Mutating an antibody against a bacterial HPr domain

The target is a bacterial HPr domain-containing protein, and the sequence used here may be just one domain of it. The site is a stretch of strands and adjoining loops, where acidic and basic side chains lie among small hydrophobic patches.

Target sequence: MVEKEIWVENRLGLHARPAAQVAQLAQKFDGDIILEKDGARVNARDLLALLALDCPQGTRLVLRAIGPQAQEAAAAIFSLFARKFGEK

The binder is an antibody Fv with a heavy and a light chain, and it starts as: VH: EVQLQQSGAELVKPGSSVKISCKTSGDTSTDYYINWVKQSHGKSLEWIGNIYVEKDTTRYNQKFKGKATLTVDKSSSTAYIQLNSLTSEDSAVYYCARRPYFTTVSKEYVMGYWGQGTTLTVSS VL: DIVMTQSPASLSASVGDTVTITCRASEFVSYFLTWYQQKQGGSPQLLVYAASNLADAVPSRFSGSGSGTQFSLKINRLQPEDFGTYYCQHDFNYPFAFGGGTKLEIK

Co-folded model of the target and the binder:
């Protein structure tokens, strides 16, 4: 299992476009990919669950990746957040 | 070492309100949740909600919105559940349970510390 | 809301038996599944966390398994102190939910 603290840094937060990018990227890896906010967890492949998590700019999340591709998956998702989903 | 001590049993009439306390001892942390759980007839467990002590923020099971109000006094390390408009269906044992905020895989990151329970009896 | 379906509701067994209790989540919960033991007159006590990790001082005759939506608790070589009620619980997302419980009784 790989655990990383990550932050929503883009101005508009984890709205539909970034949420879709997260879900699409997560689909490329085997195992579980989980985002956690305030004790609530979502499957990173589930677009509707990601949107329901309600993550404005500044939200702290915990990324968990589980399985044989956990390191690769965590690095990819972390990088996507760090690049602000290609947004301001 | 962390211990949760609840207030004593309550016998109350329908339509009244009650407030049950849960005092944490054994450390000075505020970076945790107090969860409240109802156990009816010694079997069914239902999650009522929780309160994050550090920021005094609450979450409720929709079933218990309007019935339960969760509060905390950080200075005394005491969490409370208030139950309103009591009926016989509210008769149960009420537990508090502590869950840490930080989410790494450890026993400390689940509801690992439970109070002794508070029996509430609502009788006409 | 995620519903936990636990079976059987009750189970009679003899000391020395091996038993298995199952728990199914209506939706994906990954490994975020906890087992509690409750003895008569007591509070629920942590038994297994993250599906398969034994809590402190829990004997190795207990084992948890599963992920996603299907979970099991196995108790080998039952001892007199193992009789009581067992609950599964998810804390994957809100609201948290418990299984209906399994009462394990001496035959």
């Amino acid at each position: 299992m790989v655990e990383k603290e990550i932050w929503v840094e883009n101005r508009l937060g984890l709205h539909a476009r970034p949420a879709a990018q997260v879900a699409q990227l997560a689909q490329k890896f085997d195992g579980d990919i989980i985002l956690e906010k305030d004790g609530a967890r979502v499957n990173a492949r589930d677009l509707l669950a990601l949107l329901a998590l309600d993550c404005p700019q500044g939200t702290r999340l915990v990324l968990r990746a589980i399985g044989p591709q956990a390191q690769e998956a965590a690095a990819a998702i972390f990088s996507l957040f760090a690049r602000k989903f290609g947004e301001k | 070492e962390v211990q949760l001590q609840q207030s004593g049993a309550e016998l109350v009439k329908p339509g009244s309100s009650v407030k049950i306390s849960c005092k944490t001892s054994g450390d000075t942390s505020t970076d945790y949740y107090i969860n409240w759980v109802k156990q009816s007839h010694g079997k069914s467990l239902e999650w009522i909600g929780n309160i994050y002590v550090e920021k005094d923020t609450t979450r409720y099971n929709q079933k218990f919105k309007g019935k339960a109000t969760l509060t905390v006094d950080k200075s005394s390390s005491t969490a409370y559940i208030q139950l309103n408009s009591l009926t016989s269906e509210d008769s149960a044992v009420y537990y508090c349970a502590r869950r840490p905020y930080f989410t790494t895989v450890s026993k400390e990151y689940v509801m690992g510390y439970w109070g002794q329970g508070t029996t509430l009896t609502v009788s006409s | 809301d995620i519903v936990m379906t636990q079976s059987p509701a009750s189970l009679s067994a003899s000391v020395g038996d091996t038993v298995t209790i199952t728990c199914r989540a209506s939706e994906f919960v990954s490994y975020f599944l906890t087992w509690y033991q409750q003895k008569q007159g007591g509070s629920p006590q942590l038994l297994v966390y993250a599906a398969s990790n034994l809590a402190d001082a829990v004997p190795s005759r207990f084992s948890g398994s599963g992920s996603g939506t299907q979970f099991s608790l196995k108790i080998n070589r039952l001892q007199p102190e193992d009789f009581g009620t067992y609950y599964c619980q998810h804390d994957f997302n809100y609201p948290f939910a418990f299984g209906g419980g399994t009462k394990l009784e001496i035959k």

All structures and changes in binding described here are computed, and none has been checked by experiment. Residues are numbered sequentially along each chain, without an antibody numbering scheme. Each step mutates the best design so far, called the current lead.

In the starting model, light Phe32 and light Phe92 rest against target Ile34 and Arg41, while heavy Tyr33, heavy Tyr101 and light Tyr94 hydrogen-bond to the target loop at Asp38.

Step 1 changes light aspartate 91 to tyrosine, giving a large loss in predicted affinity. Light Asp91 holds target Arg41 through a salt bridge and a backbone hydrogen bond, whereas the variant cannot be placed reliably on the target. Losing the charge pair may be costly in these starting surroundings. The starting design remains the current lead.

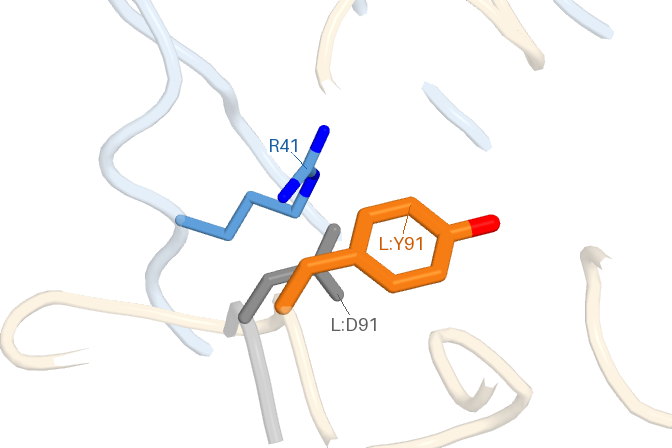
Light aspartate 91 to tyrosine beside target Arg41, with the old side chain in gray, the new one in orange and the target in blue. Here and below, any dashes link polar atoms that lie close in one sampled model; the text follows the consensus of the predictions, so the two can differ.

Step 2 combines heavy tyrosine 109 to tryptophan, light aspartate 91 to tyrosine and light phenylalanine 96 to tyrosine, and is predicted to enhance affinity. Heavy Tyr109 has no lasting contact, but the larger tryptophan hydrogen-bonds to target Glu36 and lies against target Asp38, Gly39 and Arg41. Light Phe96 only grazes target Gly39, whereas tyrosine, with its added hydroxyl, bonds to that residue's backbone. Light Tyr91 keeps the backbone bond to target Arg41 and replaces the salt bridge with packing.

The binder also shifts. Heavy Tyr33 and heavy Tyr101 lose their bonds to target Asp38, heavy Arg99 escapes the like charge of target Arg41, and heavy Glu108 approaches the like charge of target Glu36. Since light Tyr91 alone does badly, the gain presumably needs one or both of its companions. All three mutations enter the current lead.

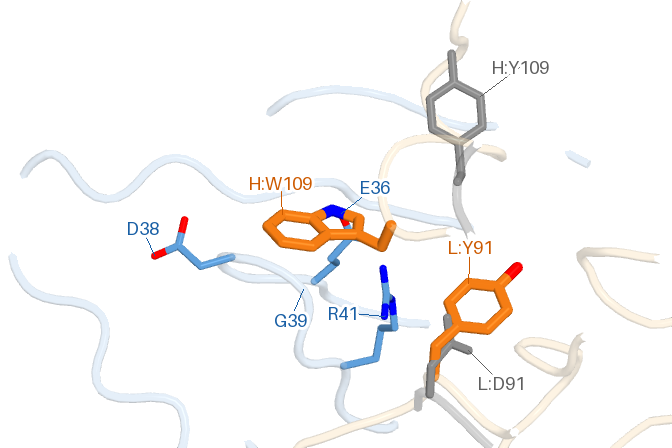
Heavy tyrosine 109 to tryptophan and light aspartate 91 to tyrosine, with target Glu36, Asp38, Gly39 and Arg41.

Step 3 takes heavy tyrosine 33 to phenylalanine, light phenylalanine 92 to aspartate and light tyrosine 94 to threonine. The variant is dropped, as it is predicted to bind far worse. In the current lead, heavy Tyr33 only brushes target Asp38, but light Phe92 covers target Arg41 and Val42, and light Tyr94 bonds to the backbone of target Asp38 while lying over Gly39 and Ala40. No dependable complex emerges, plausibly because both light-chain rings are gone.

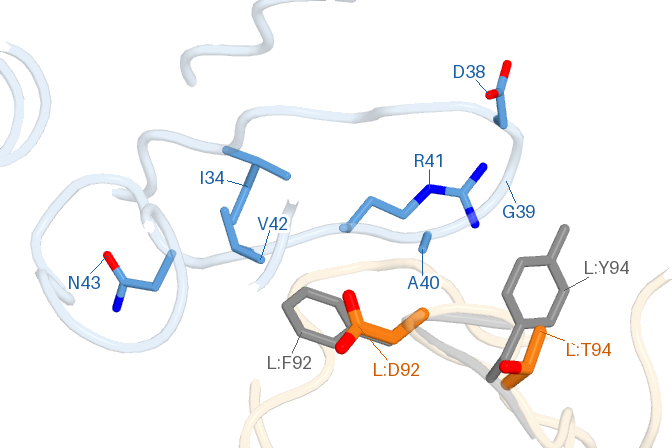
Light phenylalanine 92 to aspartate and light tyrosine 94 to threonine, overlaid on the earlier pose near target Ile34 and Asp38 through Asn43.

Step 4 tries heavy tyrosine 33 to aspartate, light phenylalanine 32 to tyrosine and light asparagine 93 to aspartate; modelled binding falls sharply. Light Phe32 nestles against target Ile34, Arg41 and Arg64, while heavy Tyr33 skims target Asp38 and light Asn93 skims target Ala40 and Arg41. The variant's placement is uncertain. The added hydroxyl may fit poorly, or the new acids may be repelled near target Asp38.

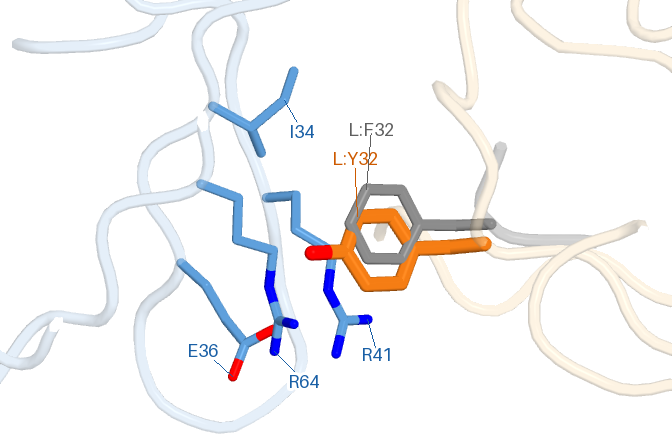
Light phenylalanine 32 to tyrosine, overlaid on the earlier pose with target Ile34, Glu36, Arg41 and Arg64.

In step 5, heavy serine 106 to aspartate with light tyrosine 96 to lysine makes for a much worse predicted binder. Heavy Ser106 sits at the fringe of target Glu3 and Arg64, and light Tyr96 bonds to the backbone of target Gly39. Without a trustworthy structure for the variant, one can only suspect the loss of that bond or the arrival of an acid near target Glu3.

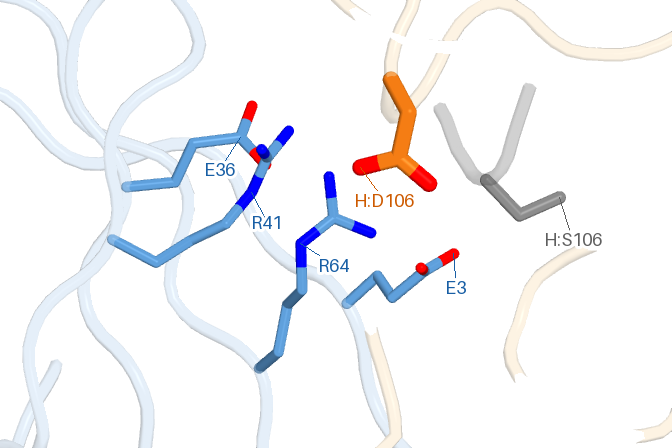
Heavy serine 106 to aspartate, overlaid on the earlier pose with target Glu3, Glu36, Arg41 and Arg64.

Step 6 changes light phenylalanine 28 to leucine, light tyrosine 31 to threonine and light phenylalanine 32 to methionine, for a large loss in predicted affinity. Between them, the original rings cover target Met1, Asp32, Ile34, Arg41, Arg64 and Ile66. The variant finds no convincing position, perhaps because smaller or more flexible side chains cannot replace so much flat surface at once.

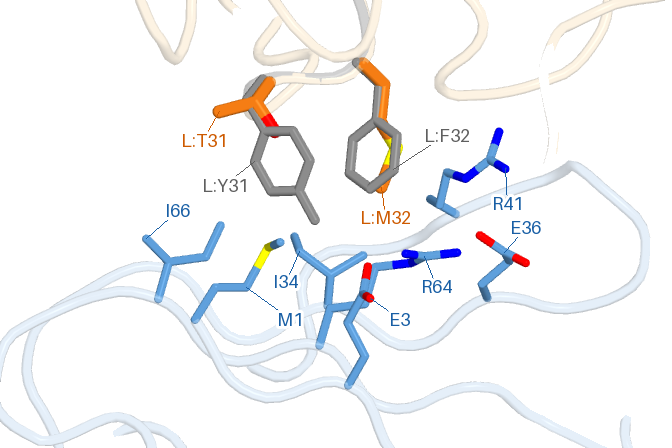
Light phenylalanine 32 to methionine and light tyrosine 31 to threonine, overlaid on the earlier pose near target Met1, Ile34, Arg41, Arg64 and Ile66.

Step 7, heavy arginine 59 to tyrosine with heavy serine 106 to asparagine, is predicted to roughly preserve affinity. Heavy Arg59 forms a salt bridge with target Asp38, and the tyrosine makes no stable contact in its place. Heavy Asn106 stays peripheral, like the serine. Light Tyr91 also loses its packing on target Arg41, and light Tyr94 its bond to target Asp38. The salt bridge therefore looks dispensable, but the current lead is unchanged.

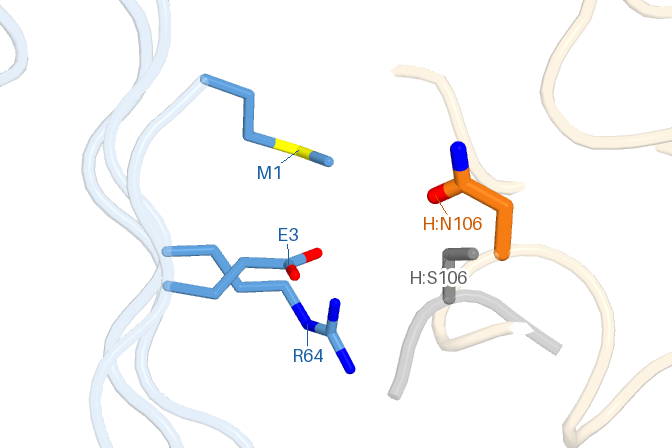
Heavy serine 106 to asparagine, with target Met1, Glu3 and Arg64.

Step 8 takes light phenylalanine 28 to proline, light tyrosine 31 to arginine and light phenylalanine 92 to leucine, with no real gain or loss predicted. Light Pro28 gives up the ring's packing on target Asp32 and Ile34. Light Arg31 leaves target Met1, stays against Ile66 and forms a salt bridge with target Asp32. Light Leu92 lies on target Ile34 and Arg41, with a backbone bond to target Arg64 instead of Arg41. The binder sits differently, so these replacements may not suit the earlier arrangement, and none is kept.

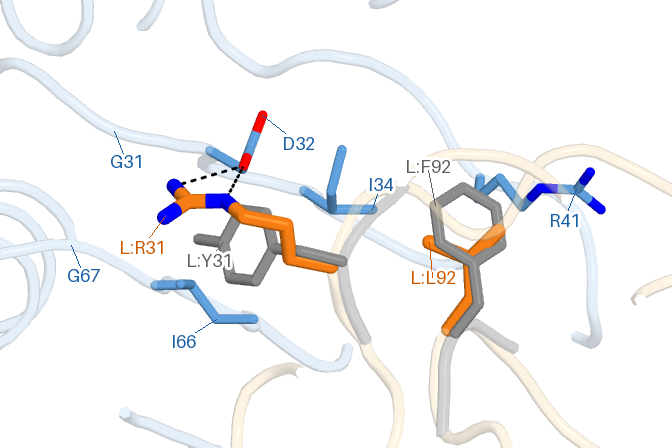
Light phenylalanine 92 to leucine and light tyrosine 31 to arginine, with the old binder overlaid on the new pose near target Asp32, Ile34, Arg41 and Ile66.

In step 9, heavy valine 105 to phenylalanine with light tyrosine 91 to aspartate makes for an essentially unchanged binder in the prediction. Heavy Val105 touches target Glu3 and Val62 and has a backbone bond to target Arg64, whereas the phenylalanine rests on target Met1. Light Asp91 regains its salt bridge with target Arg41. As the binder shifts, heavy Trp109 comes off target Asp38 and Gly39, heavy Tyr33 engages them, and heavy Asp31 pairs with target Arg60. The exchanges seem to cancel, and the current lead stays.

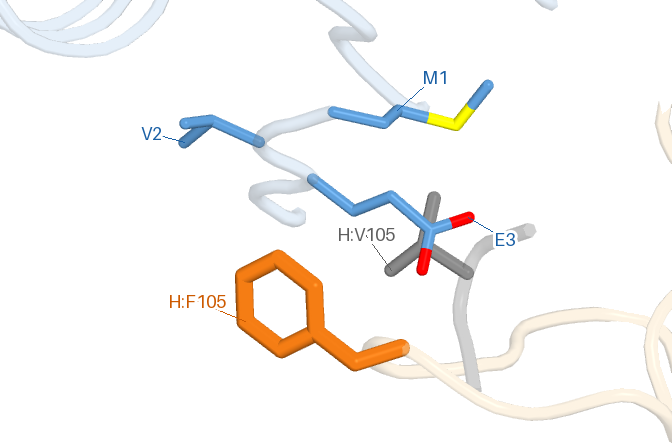
Heavy valine 105 to phenylalanine, with the old binder overlaid on the new pose near target Met1, Val2 and Glu3.

Step 10 changes heavy threonine 58 to alanine and light tyrosine 31 to asparagine, giving a gain in predicted affinity. Heavy position 58 has no persistent contact before or after. Light Tyr31 leans on target Met1 and Ile66, which the asparagine hardly reaches. The contacts do not explain the gain, though they suggest this ring is unnecessary. Both mutations are carried forward.

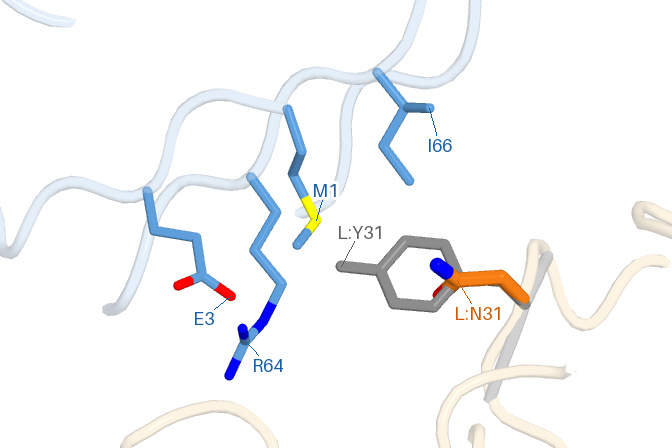
Light tyrosine 31 to asparagine, with target Met1, Glu3, Arg64 and Ile66.

Step 11, light serine 30 to lysine with light tyrosine 96 to leucine, is predicted to lower affinity greatly. Light Ser30 hydrogen-bonds to target Asp32 while tucked against Ile34, and light Tyr96 bonds to target Gly39. The variant has no well-defined bound position. Lysine might seem a good partner for aspartate but may be too long here, and the leucine side chain cannot hydrogen-bond at all.

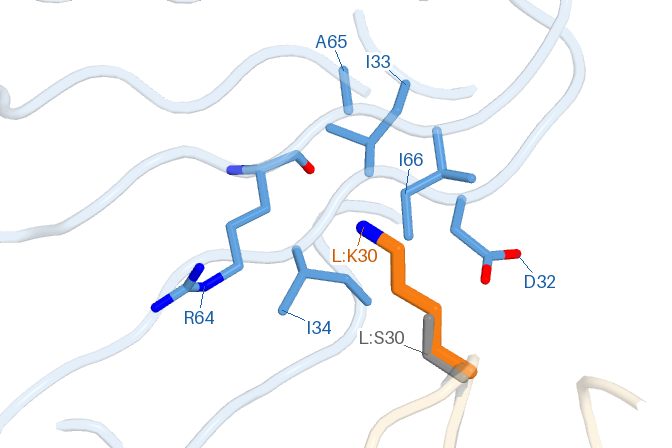
Light serine 30 to lysine, overlaid on the earlier pose near target Asp32, Ile34, Arg64 and Ile66.

Step 12 takes heavy aspartate 31 to lysine, heavy threonine 103 to valine and heavy valine 105 to leucine. This one is a keeper, expected to bind better. Heavy positions 31 and 103 make no steady contact in either form. Heavy Val105 by now rests only on target Val62, while the longer leucine also reaches target Glu3, Lys4 and Glu5 and makes a backbone bond to target Arg64. Heavy Ser106 gains a backbone bond to target Glu3, and heavy Arg59 loses its salt bridge with target Asp38. Better coverage of the strands is a plausible explanation, although no mutation is tested alone. All three join the current lead.

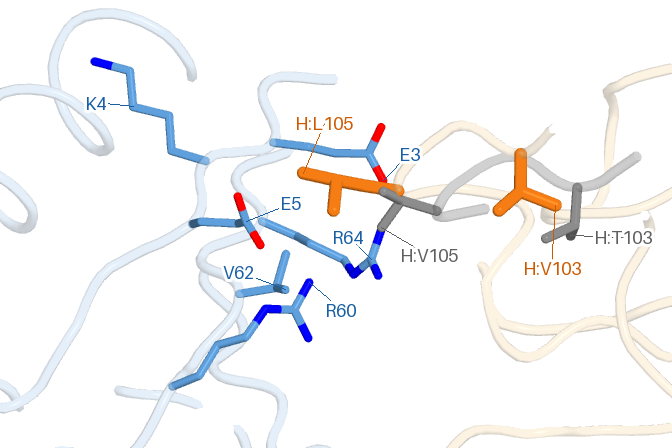
Heavy valine 105 to leucine and heavy threonine 103 to valine, with target Glu3, Lys4, Glu5, Arg60, Val62 and Arg64.

Step 13 tries heavy leucine 105 to proline; modelled binding drops. The leucine's packing and backbone bond give way to glancing contact with target Glu3 and Arg64. Heavy Ser106 loses its bond to target Glu3 and heavy Glu108 its salt bridge with target Arg60, although heavy Arg59 pairs with target Asp38 again. Proline is compact, constrains the backbone and lacks an amide hydrogen, any of which could unseat this loop. The leucine stays.

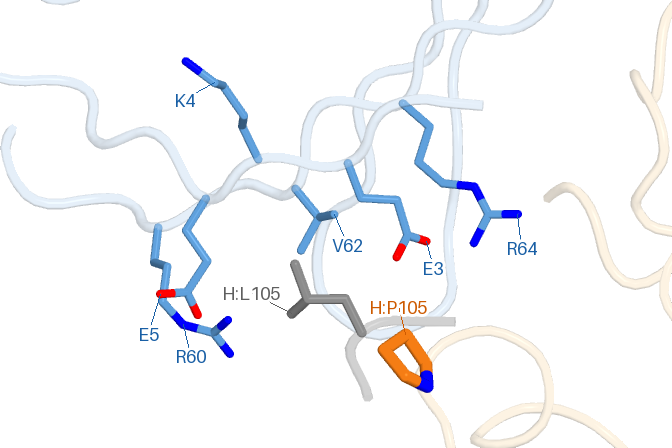
Heavy leucine 105 to proline, with target Glu3, Lys4, Glu5, Arg60, Val62 and Arg64.

In step 14, heavy phenylalanine 102 to threonine makes for a better predicted binder. Neither residue keeps in contact with the target, and the only change elsewhere is that heavy Leu105 leaves target Glu5. The gain belongs to this single mutation, yet the contacts do not account for it. An effect on loop shape is conceivable. The variant becomes the current lead.

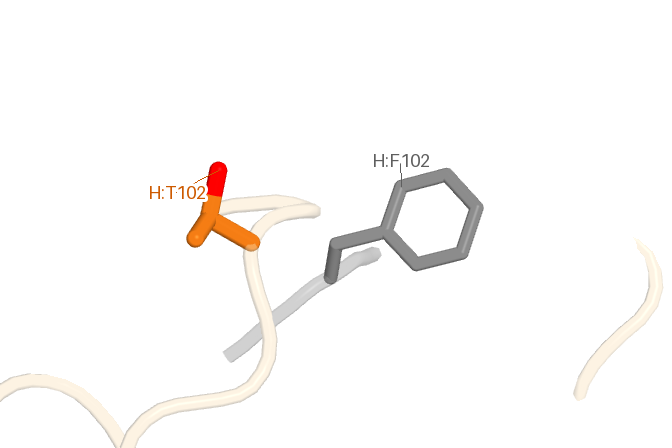
Heavy phenylalanine 102 to threonine, with no target residue near enough to draw.

Step 15 changes heavy leucine 105 to alanine, for a loss in predicted affinity. Alanine keeps the backbone bond to target Arg64 but loses the packing on target Glu3 and Val62. As with proline, heavy Ser106 parts from target Glu3 and heavy Glu108 from target Arg60. The backbone bond thus appears insufficient, and the leucine's bulk probably helps seat its neighbours too.

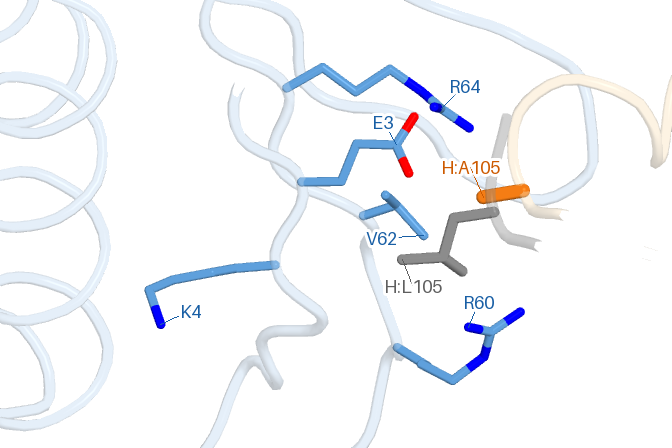
Heavy leucine 105 to alanine, with target Glu3, Lys4, Arg60, Val62 and Arg64.

Step 16, light tyrosine 91 to leucine with light phenylalanine 92 to isoleucine, is predicted to lower affinity steeply. Both positions retain their backbone bonds to target Arg41. However, light Ile92 packs only against that arginine, where the phenylalanine also covers target Ile34 and Val42, and light Tyr94 slips off target Ala40. Again, lost packing seems to matter even when hydrogen bonds survive, though the two mutations cannot be separated.

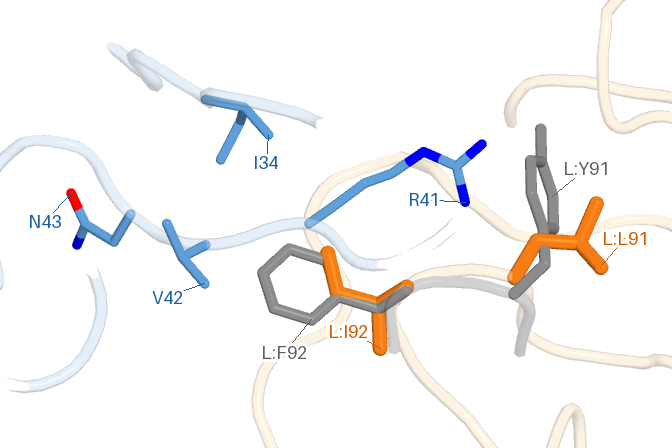
Light phenylalanine 92 to isoleucine and light tyrosine 91 to leucine, with target Ile34, Arg41, Val42 and Asn43.

Step 17 takes heavy tryptophan 109 to glutamine, light phenylalanine 28 to leucine and light serine 30 to arginine. The variant is discarded, with far weaker binding predicted. Heavy Trp109 bonds to target Glu36 and spreads over Asp38, Gly39 and Arg41, while light Phe28 and light Ser30 share target Asp32 and Ile34. No reliable complex is found after the change, which could reflect the missing rings, crowding by the arginine, or both.

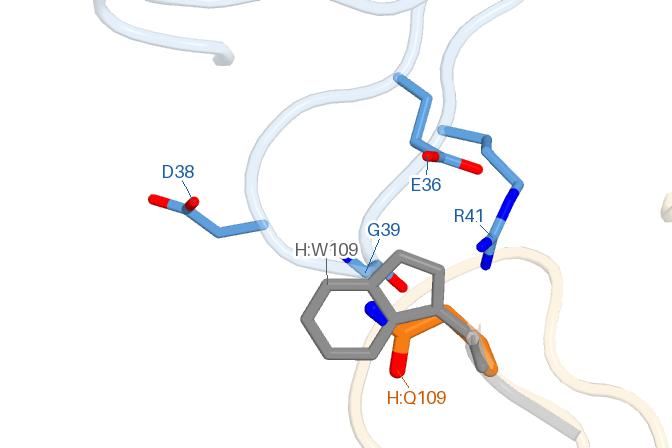
Heavy tryptophan 109 to glutamine, overlaid on the earlier pose with target Glu36, Asp38, Gly39 and Arg41.

The best design overall is the one from step 14, which has a confidently modelled interface and is predicted to bind far better than the start. Its new residues are Lys31, Ala58, Thr102, Val103, Leu105 and Trp109 in the heavy chain, and Asn31, Tyr91 and Tyr96 in the light chain.

Final sequence: VH: EVQLQQSGAELVKPGSSVKISCKTSGDTSTKYYINWVKQSHGKSLEWIGNIYVEKDTARYNQKFKGKATLTVDKSSSTAYIQLNSLTSEDSAVYYCARRPYTVTLSKEWVMGYWGQGTTLTVSS VL: DIVMTQSPASLSASVGDTVTITCRASEFVSNFLTWYQQKQGGSPQLLVYAASNLADAVPSRFSGSGSGTQFSLKINRLQPEDFGTYYCQHYFNYPYAFGGGTKLEIK

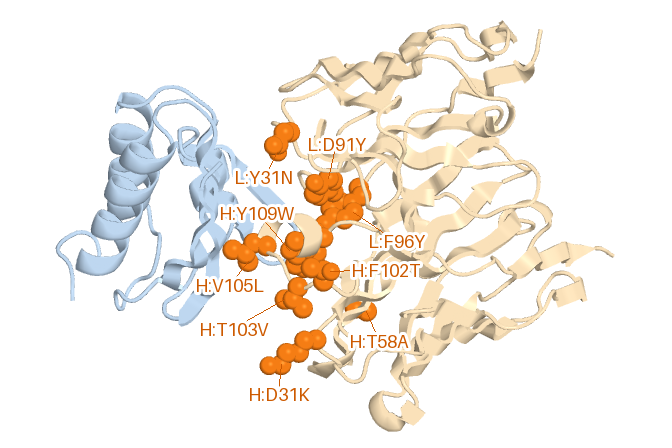
The whole final complex, with the target in pale blue, the binder in pale orange and side chains that differ from the start as orange spheres.

For this target, the predictions favor aromatic cover around target Ile34 and Arg41, supplied by light Phe28, Phe32 and Phe92 and anchored by backbone bonds from light positions 91 and 92. From target Glu36 to Ala40, they favor rings that can also hydrogen-bond, namely heavy Trp109, light Tyr94 and light Tyr96. Small, polar light Ser30 suits target Asp32. These preferences come from grouped mutations, so each is an inference. The clearest evidence among contacting residues is at heavy position 105, where leucine, lying over target Glu3 and Val62, outperforms both alanine and proline. It also appears to keep heavy Ser106 on target Glu3 and heavy Glu108 on target Arg60.

The predictions generally disfavor removing several contacting rings together, and the variants with a long basic residue at light position 30 or an aliphatic or basic one at light position 96 all fare badly. Although the site is rich in charge, adding or removing a salt bridge is an unreliable guide here. The modelled interface mostly favors side chains that fit the surface closely while preserving its backbone hydrogen bonds.